Substitutions in a minibinder against an Aliivibrio putative glyoxalase/bleomycin resistance protein

Target sequence: MTQFEHANLTVPNIDAAIAFLLNAAPDFRIKADQNPEGKQRWVHIGNNTCYFALQEPHDSLTSIDNRKPYQNIAINHIGMIVENLDSIQNKLLSLGYEQNGDITQEKYGRRIYFYDKAHFEWELVEYNSEKEEERYYYE

Starting minibinder, 76 residues: QKYSDTTVKNMVRVFRLMLDEAEEAKAPVDVAKETYERIAEYAEDNKGSKYYKDLEEALERAREILEQARERAAAQ

This is the structural model for those sequences.
Amino acid sequence: MTQFEHANLTVPNIDAAIAFLLNAAPDFRIKADQNPEGKQRWVHIGNNTCYFALQEPHDSLTSIDNRKPYQNIAINHIGMIVENLDSIQNKLLSLGYEQNGDITQEKYGRRIYFYDKAHFEWELVEYNSEKEEERYYYE
Amino acid sequence: QKYSDTTVKNMVRVFRLMLDEAEEAKAPVDVAKETYERIAEYAEDNKGSKYYKDLEEALERAREILEQARERAAAQ
Repeated sequence: MTQFEHANLTVPNIDAAIAFLLNAAPDFRIKADQNPEGKQRWVHIGNNTCYFALQEPHDSLTSIDNRKPYQNIAINHIGMIVENLDSIQNKLLSLGYEQNGDITQEKYGRRIYFYDKAHFEWELVEYNSEKEEERYYYE
Repeated sequence: QKYSDTTVKNMVRVFRLMLDEAEEAKAPVDVAKETYERIAEYAEDNKGSKYYKDLEEALERAREILEQARERAAAQ
């Protein structure tokens, strides 16, 4: 069966992304963190089935201010399924993370968006059904 | 040790960031406890690293933050 195995992301700050992900995804672990001589640092962080490959911009002129979701040709969001959205939301807010907007309520699930401390945006999704015809039903 | 010394060095820096965040936010007991337990597990897995003393220092700091959270909860 075909699965998403990883996504490769350039983030403004790898450490900030790791700190966020370890709080938001309790089963995530660092799989590797390497800084090869003469090359950019890279990190793999995830669980037993999937991971993010993280690096910072190779060009020091690039910043988060240049990222414009829905305006640039790029990936806009990556959703992570979580088991208990209320618990994770409360945890992130208690640690001072900034939520972007309100929880989006759908018939079979909820979505929230959070910035990490370097202002990269992450999406968390909770479904209230295991049935495919319910998870992906949109009115 | 489970991870290379480079990986452990970088993870020490991330743990310090997480502890800074928890301390500044005055994190509740359950959140501070999760951070402590994650650092403790990581330290146990990497006792052979040349950065193990830094992991122990982070763990001790995590314990102090957890105790502060417990004291705040007890005062309410």

The site on the target, a putative glyoxalase/bleomycin resistance protein from Aliivibrio, centered on a helix bearing Asp15, Ile18, Ala19 and Leu22. It extended to the target's strand residues Arg29, Ile30 and Asp33, and to a patch formed by its Lys91, Ser94, Leu95, Tyr97 and Lys117. The binder met this surface mainly with its first two helices and the loop between them. All structures and binding effects were model predictions, and experiments might show something different.

Each mutant carried one binder substitution and was compared with the parent sequence, meaning the best design at that point.

According to the model, L17K likely had no effect on binding. Leu17, in the binder's first helix, had rested against target Asp15, and lysine kept that contact while also reaching target Ala16. Its long carbon chain may have stood in for leucine, but no salt bridge formed with the aspartate. The substitution was not kept.

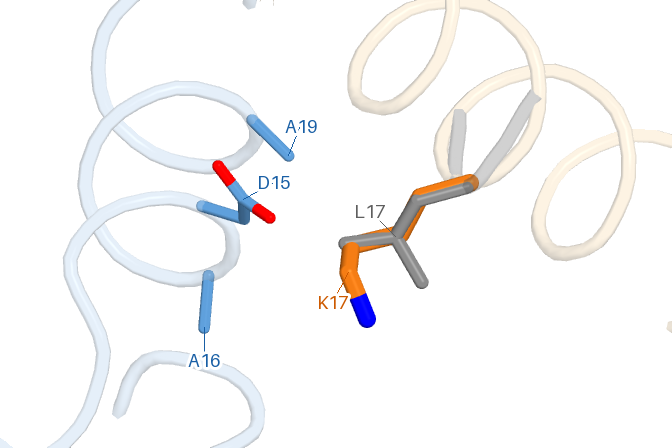
L17K beside target Asp15, Ala16 and Ala19, with the old side chain in gray, the new one in orange and target residues in blue. The close-ups each come from a single predicted structure, whose polar contacts are dashed; the text follows the consensus of the predictions, so the two can differ.

The predicted effect of Y3K was favorable for binding. Tyr3, in the loop before the binder's first helix, had hydrogen bonded to the backbone of target Ile30, whereas lysine only grazed target Ile30 and Lys31. The salt bridge from binder Glu41 to target Arg29 also disappeared. These contact changes did not explain the gain. The mutant became the parent sequence.

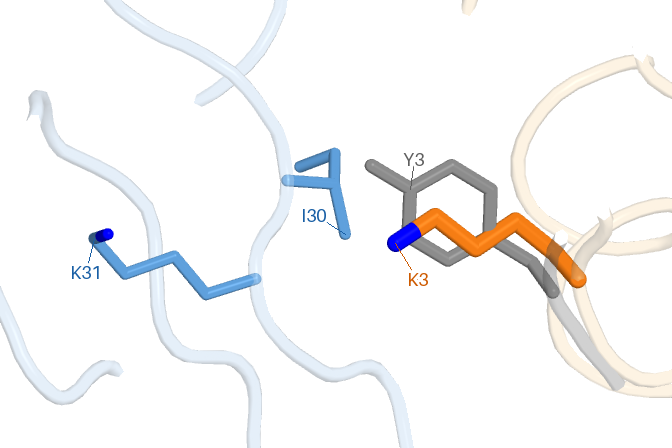
Y3K with target Ile30 and Lys31.

Relative to the parent sequence, L17Y was predicted to bind worse. Tyrosine gave up the leucine's contact with target Asp15 and lay against target Ala16, Ala19 and Lys117. Binder Val14 lost contact with target Ala19, while binder Met11 reached target Ile30. The ring may have been too bulky to sit here without disturbing the neighboring packing, and Leu17 was retained.

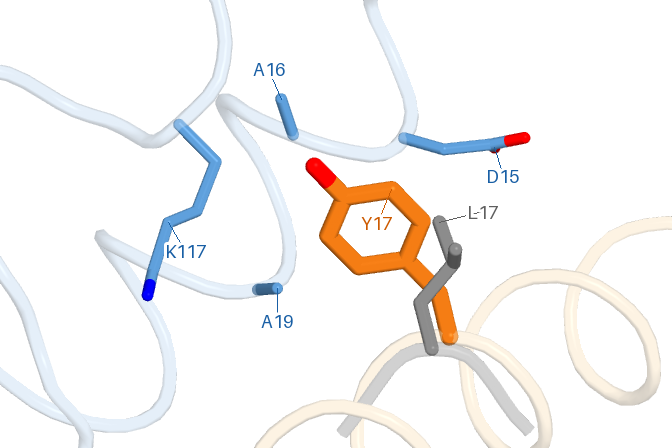
L17Y with target Asp15, Ala16, Ala19 and Lys117.

Introducing M18L into the parent sequence greatly loosened its modelled grip on the target. Met18, in the binder's first helix, had touched target Ala19 and Leu22, but leucine reached only the alanine. Binder Val14 also lost target Ala19, and binder Glu21 exchanged its packing against target Lys117 for packing against Tyr97 and a hydrogen bond to Asn23. The longer, unbranched methionine probably filled this hydrophobic surface in a way leucine could not. The mutant was discarded.

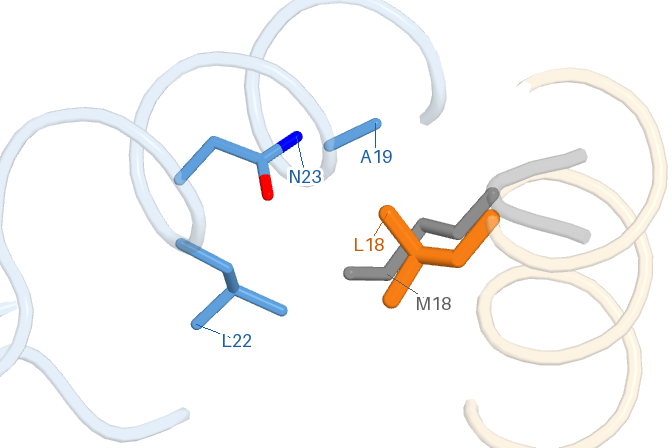
M18L with target Ala19, Leu22 and Asn23.

For E21G, the computed verdict on binding was unfavorable. Glu21, further along the binder's first helix, had hydrogen bonded to target Tyr97 and leaned on target Lys117. Glycine did neither and made only faint contact with target Leu95. Removing the side chain probably left this patch uncovered, and glycine also tends to destabilize helices. The parent sequence stood.

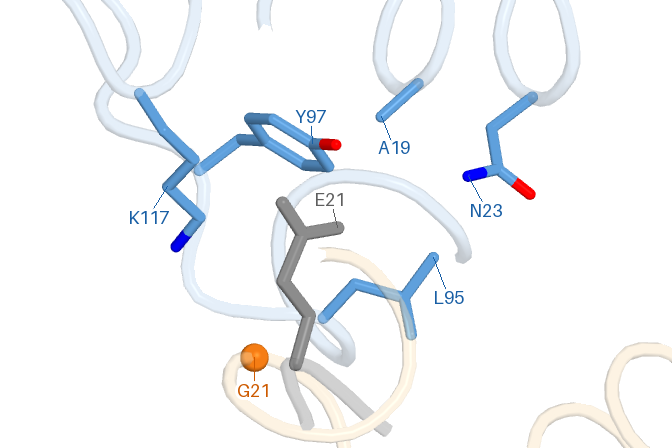
E21G with target Ala19, Asn23, Leu95, Tyr97 and Lys117.

The model indicated that P28H likely diminished binding. Pro28, in the loop between the binder's first two helices, had sat against target Ser94, while histidine found no lasting partner. New contacts from binder Lys3 to the target Ile30 backbone and from binder Glu21 to target Tyr97 did not compensate. Proline, which may have supplied both a compact contact and a stiffer loop, was retained.

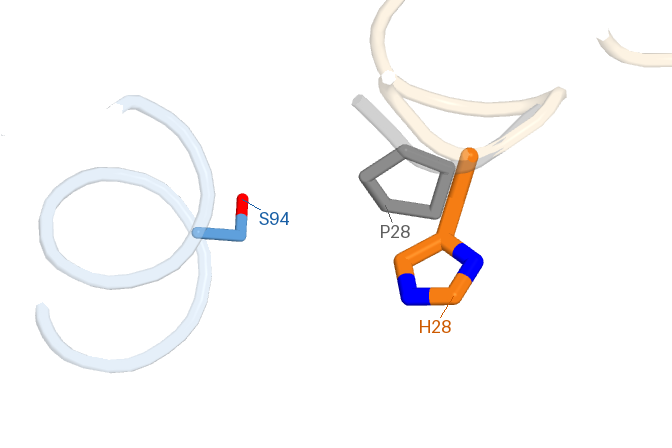
P28H with target Ser94.

The predicted effect of R38W was strongly unfavorable for binding. Arg38, in the binder's second helix, had packed against target Leu22 and hydrogen bonded to its backbone, despite lying near the positive charge of target Arg29. Tryptophan touched both residues and removed the charge repulsion, but lost the hydrogen bond. That bond, or the slender shape of arginine, apparently mattered more than the repulsion. The substitution was dropped.

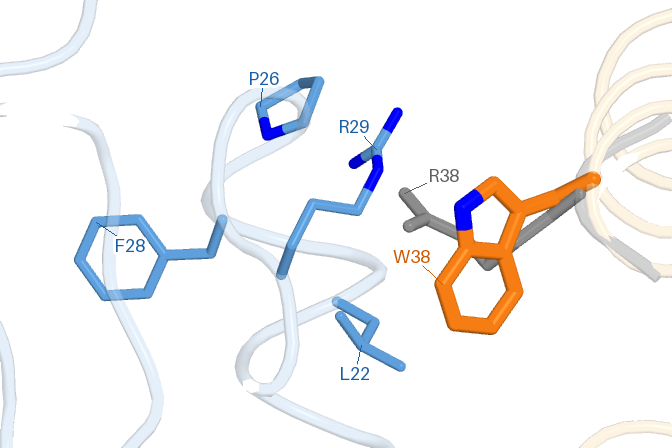
R38W with target Leu22, Pro26, Phe28 and Arg29.

Compared with the parent sequence, E21Q was expected to bind about the same. Glutamine preserved the hydrogen bond to target Tyr97 and the contact with target Lys117, and binder Lys3 gained a hydrogen bond to the target Ile30 backbone. A negative charge at position 21 therefore seemed dispensable, even beside a target lysine. The substitution was not carried forward.

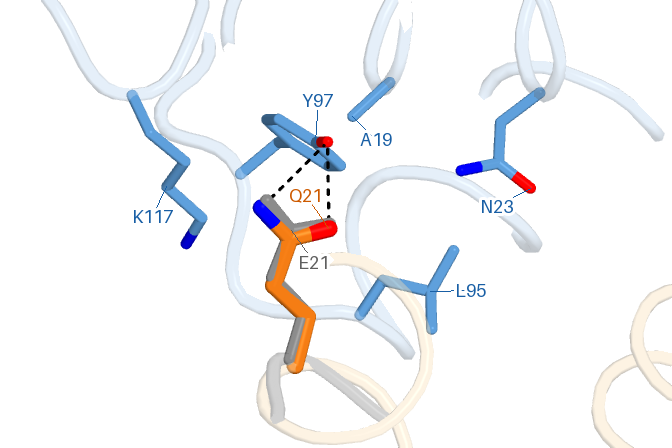
E21Q with target Ala19, Asn23, Leu95, Tyr97 and Lys117.

Grafting L17E onto the parent sequence sharply weakened its predicted hold on the target. Leucine's packing against target Asp15 gave way to a close approach between two negative charges. Binder Arg38 gained a hydrogen bond to the target Pro26 backbone and binder Glu41 regained its salt bridge with target Arg29, but these did not offset the loss. Since lysine had been tolerated here, repulsion was the likely cause. Leu17 stayed.

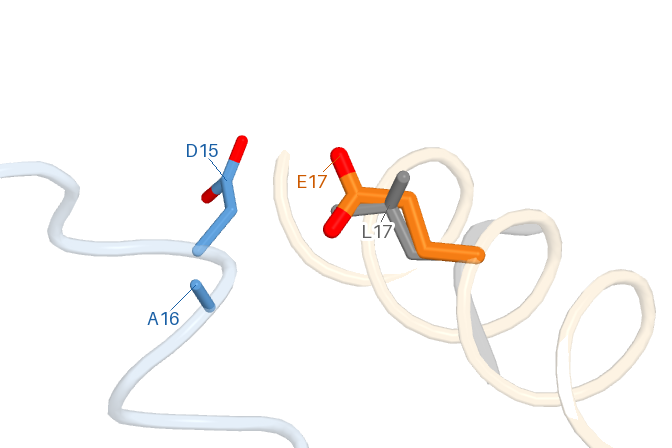
L17E with target Asp15 and Ala16.

For R13K, the modelled binding verdict was strongly unfavorable. Like Arg13 in the binder's first helix, lysine formed a salt bridge with target Asp15 and lay near target Arg41. However, the binder shifted on the target: its Lys3 and Thr7 engaged target Gln34, while its Asn10, Val14 and Glu21 lost their packing against target Arg41, Ala19 and Lys117, respectively. Arginine's longer reach and broad guanidinium group may have set a geometry that charge alone could not hold. Arg13 was retained.

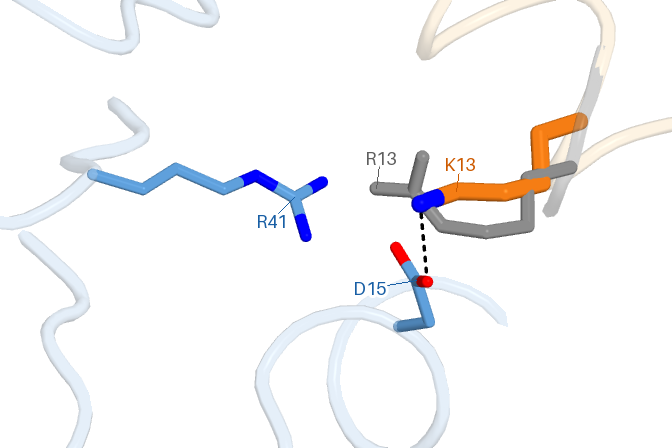
R13K with target Asp15 and Arg41.

By the model's account, E41R likely made no difference to binding. Glu41, in the binder's second helix, only brushed target Arg29 in the parent sequence, and arginine made no persistent contact. Binder Arg38 no longer lay close to target Arg29, and binder Lys3 hydrogen bonded to the target Ile30 backbone. Tolerance of a charge reversal suggested that position 41 contributed little. The parent sequence was unchanged.

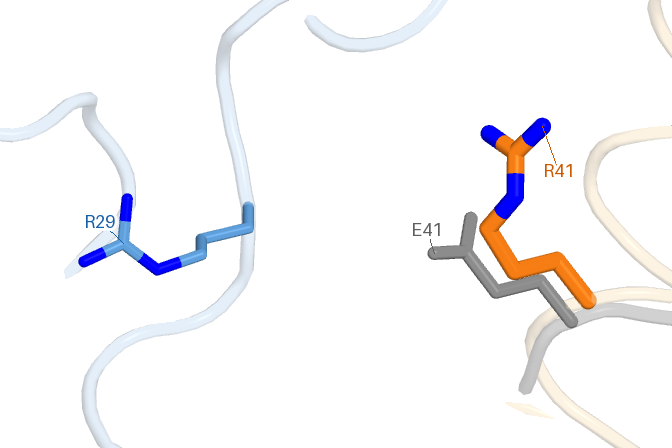
E41R with target Arg29.

The computed effect of T6I was neutral for binding. Neither threonine nor isoleucine at this position, early in the binder's first helix, made steady contact with the target, so the added hydrophobic surface presumably had nothing to cover. The hydrogen bond from binder Lys3 to the target Ile30 backbone appeared again without evident benefit. The substitution was not adopted.

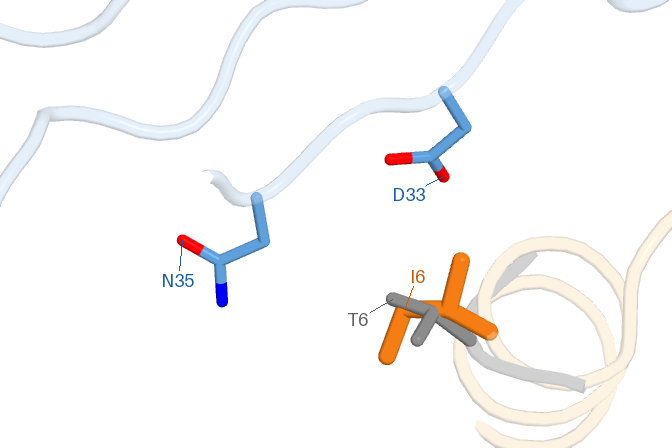
T6I with target Asp33 and Asn35.

Relative to the parent sequence, E34I was predicted to bind less well. Glu34, in the binder's second helix, had formed a salt bridge with target Lys91, which isoleucine could only lie against. Binder Met11 reached target Ile30 and binder Arg38 gained hydrogen bonds to the backbone of target Ala25 and Pro26, while binder Asn10 lost target Arg41. The missing charge pair was the simplest explanation, and Glu34 was kept.

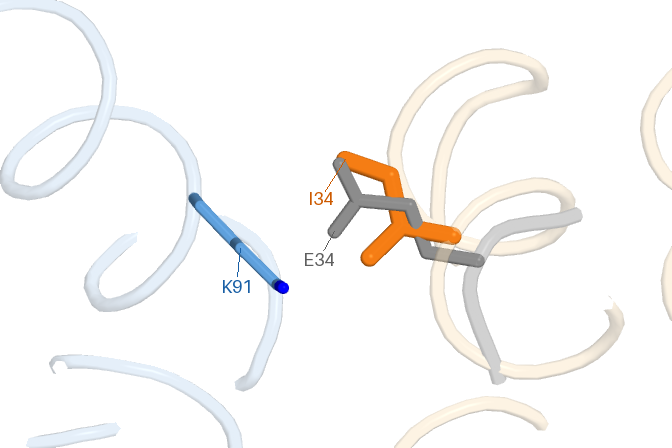
E34I with target Lys91.

Placing K3E in the parent sequence left its modelled grip essentially unchanged. Lysine had skimmed target Ile30 and Lys31, and glutamate skimmed only Ile30. Elsewhere, binder Met11 touched target Ile30, and binder Arg38 was no longer near target Arg29. Because opposite charges performed alike, the earlier gain at position 3 may have come from removing tyrosine rather than from adding a positive charge. Lys3 remained.

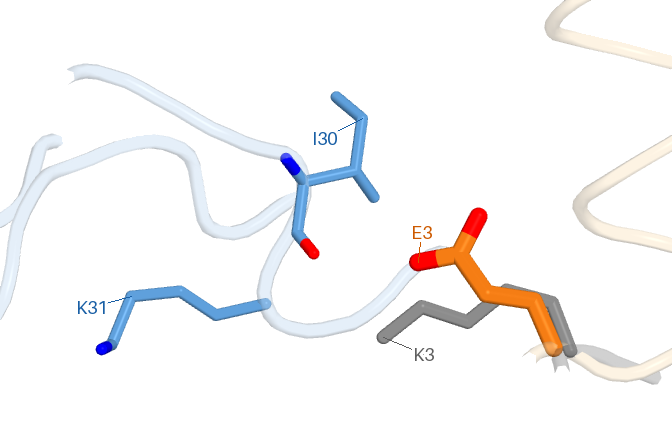
K3E with target Ile30 and Lys31.

For E34D, the predicted verdict on binding was neutral. The shorter aspartate still formed the salt bridge with target Lys91. Binder Met11 met target Ile30, and binder Arg38 added hydrogen bonds to the backbone of target Pro26 and Phe28. Similar gains had accompanied E34I, so the contrast between the two mutants pointed to the negative charge as the useful feature. The parent sequence kept its glutamate.

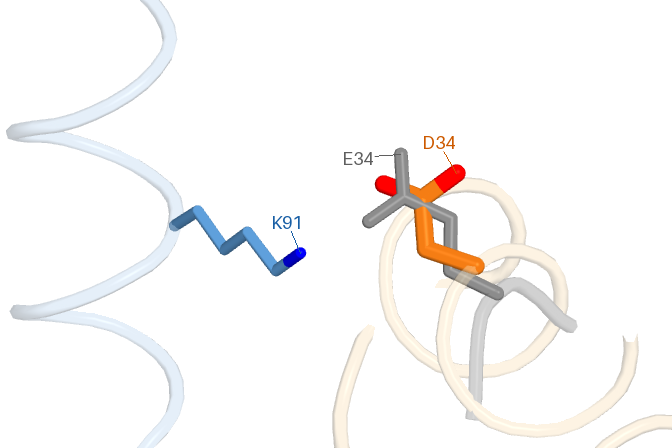
E34D with target Lys91.

The model suggested that T6V likely had no effect on binding. Valine, close to threonine in shape but lacking its hydroxyl, likewise found no stable contact, and binder Lys3 again bonded to the target Ile30 backbone. Together with T6I, this implied that position 6 lay outside the working interface. The substitution was set aside.

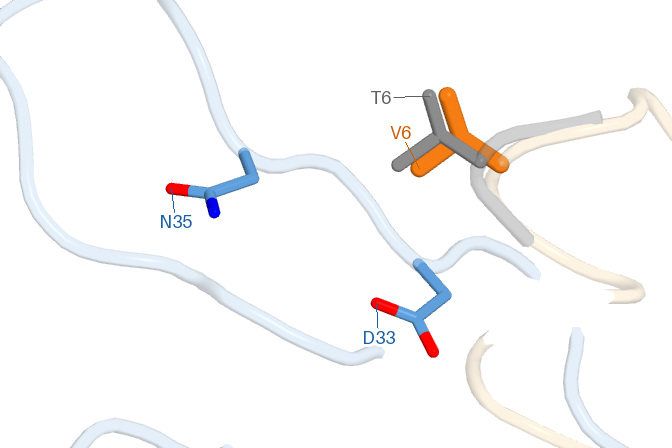
T6V with target Asp33 and Asn35.

The predicted effect of E21I was favorable for binding. Isoleucine gave up the hydrogen bond to target Tyr97 and instead nestled against target Leu95, Tyr97 and Lys117. Contact with target Ala19 passed from binder Val14 to binder Leu17. A leucine, an aromatic ring and the carbon chain of a lysine offer a largely nonpolar surface, which probably suited isoleucine. This reading also fitted the loss with glycine and the unchanged result with glutamine. The mutant, now Y3K/E21I, became the parent sequence.

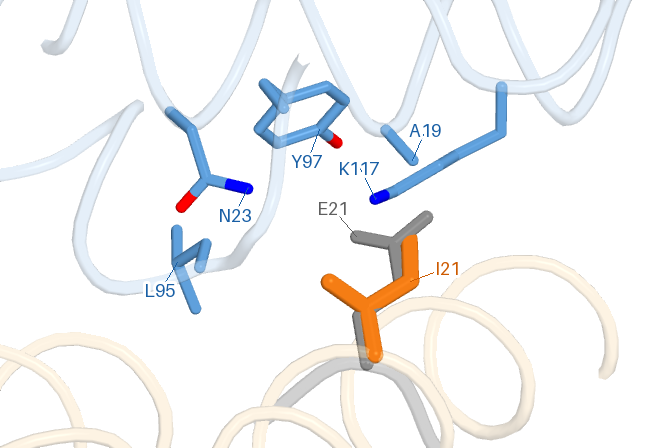
E21I with target Ala19, Asn23, Leu95, Tyr97 and Lys117.

Against the new parent sequence, A27V was expected to bind about equally well. Ala27, in the binder's interhelical loop, had lightly touched target Ser94 and Leu95. Valine made fuller contact with target Leu95, but binder Ile21 lost its contact with target Tyr97, and the two changes may have cancelled. The substitution was not kept.

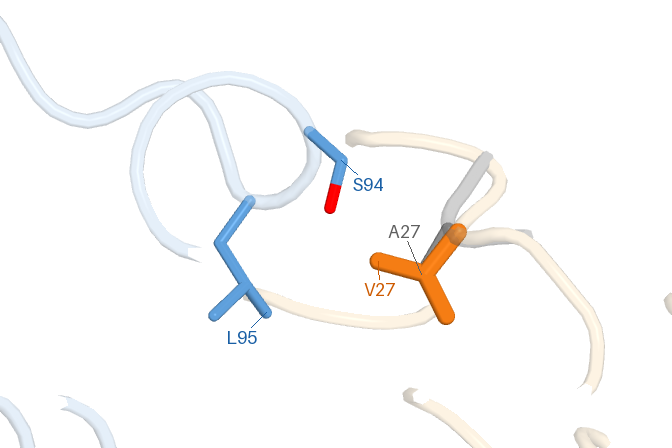
A27V with target Ser94 and Leu95.

Grafting K3R onto the parent sequence left its predicted hold on the target about the same. Lysine had made only glancing contact with target Ile30, and arginine had no consistent contact. This agreed with the view that the charged side chains tried at position 3 did little directly at the interface. Lys3 was retained.

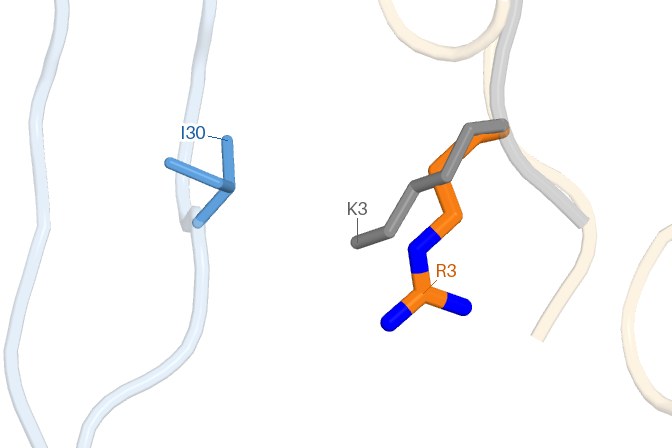
K3R with target Ile30.

The best design overall was Y3K/E21I. It was predicted to bind far better than the starting minibinder, and its interface was modelled with confidence.

Final sequence: QKKSDTTVKNMVRVFRLMLDIAEEAKAPVDVAKETYERIAEYAEDNKGSKYYKDLEEALERAREILEQARERAAAQ

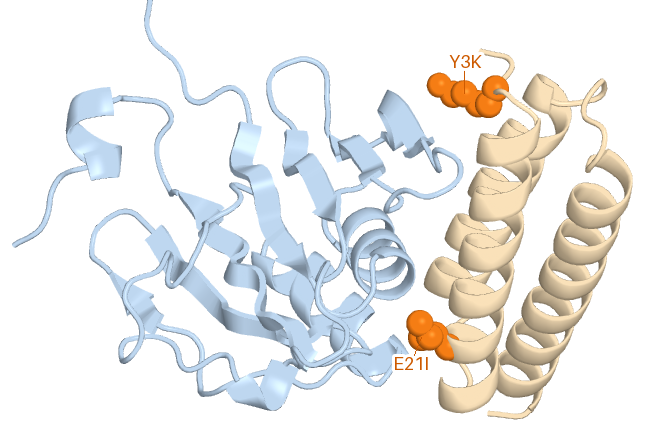
The whole final complex, with the target in pale blue, the binder in pale orange and the Y3K/E21I side chains as orange spheres.

Taken together, the predictions favored a binder whose first helix presented a fitted nonpolar face. This meant methionine at position 18 to reach target Ala19 and Leu22, isoleucine at 21 to cover target Leu95, Tyr97 and Lys117, and leucine or lysine at 17 beside target Asp15. Around that face they favored binder Arg13 paired with target Asp15, an acidic residue at 34 paired with target Lys91, binder Arg38 bonded to the backbone of target Leu22, and binder Pro28 against target Ser94. Binder Thr7, Asn10, Val14, Ala25 and Val31 also contacted the target, but their preferences were not tested.

The largest predicted penalties came from an acid at binder position 17, tryptophan at 38 and the seemingly conservative R13K and M18L. Tyrosine at 17, glycine at 21, histidine at 28 and isoleucine at 34 were also disfavored. Position 3 fared better with lysine than with tyrosine and accepted either charge, while positions 6, 27 and 41 were indifferent to the substitutions tried.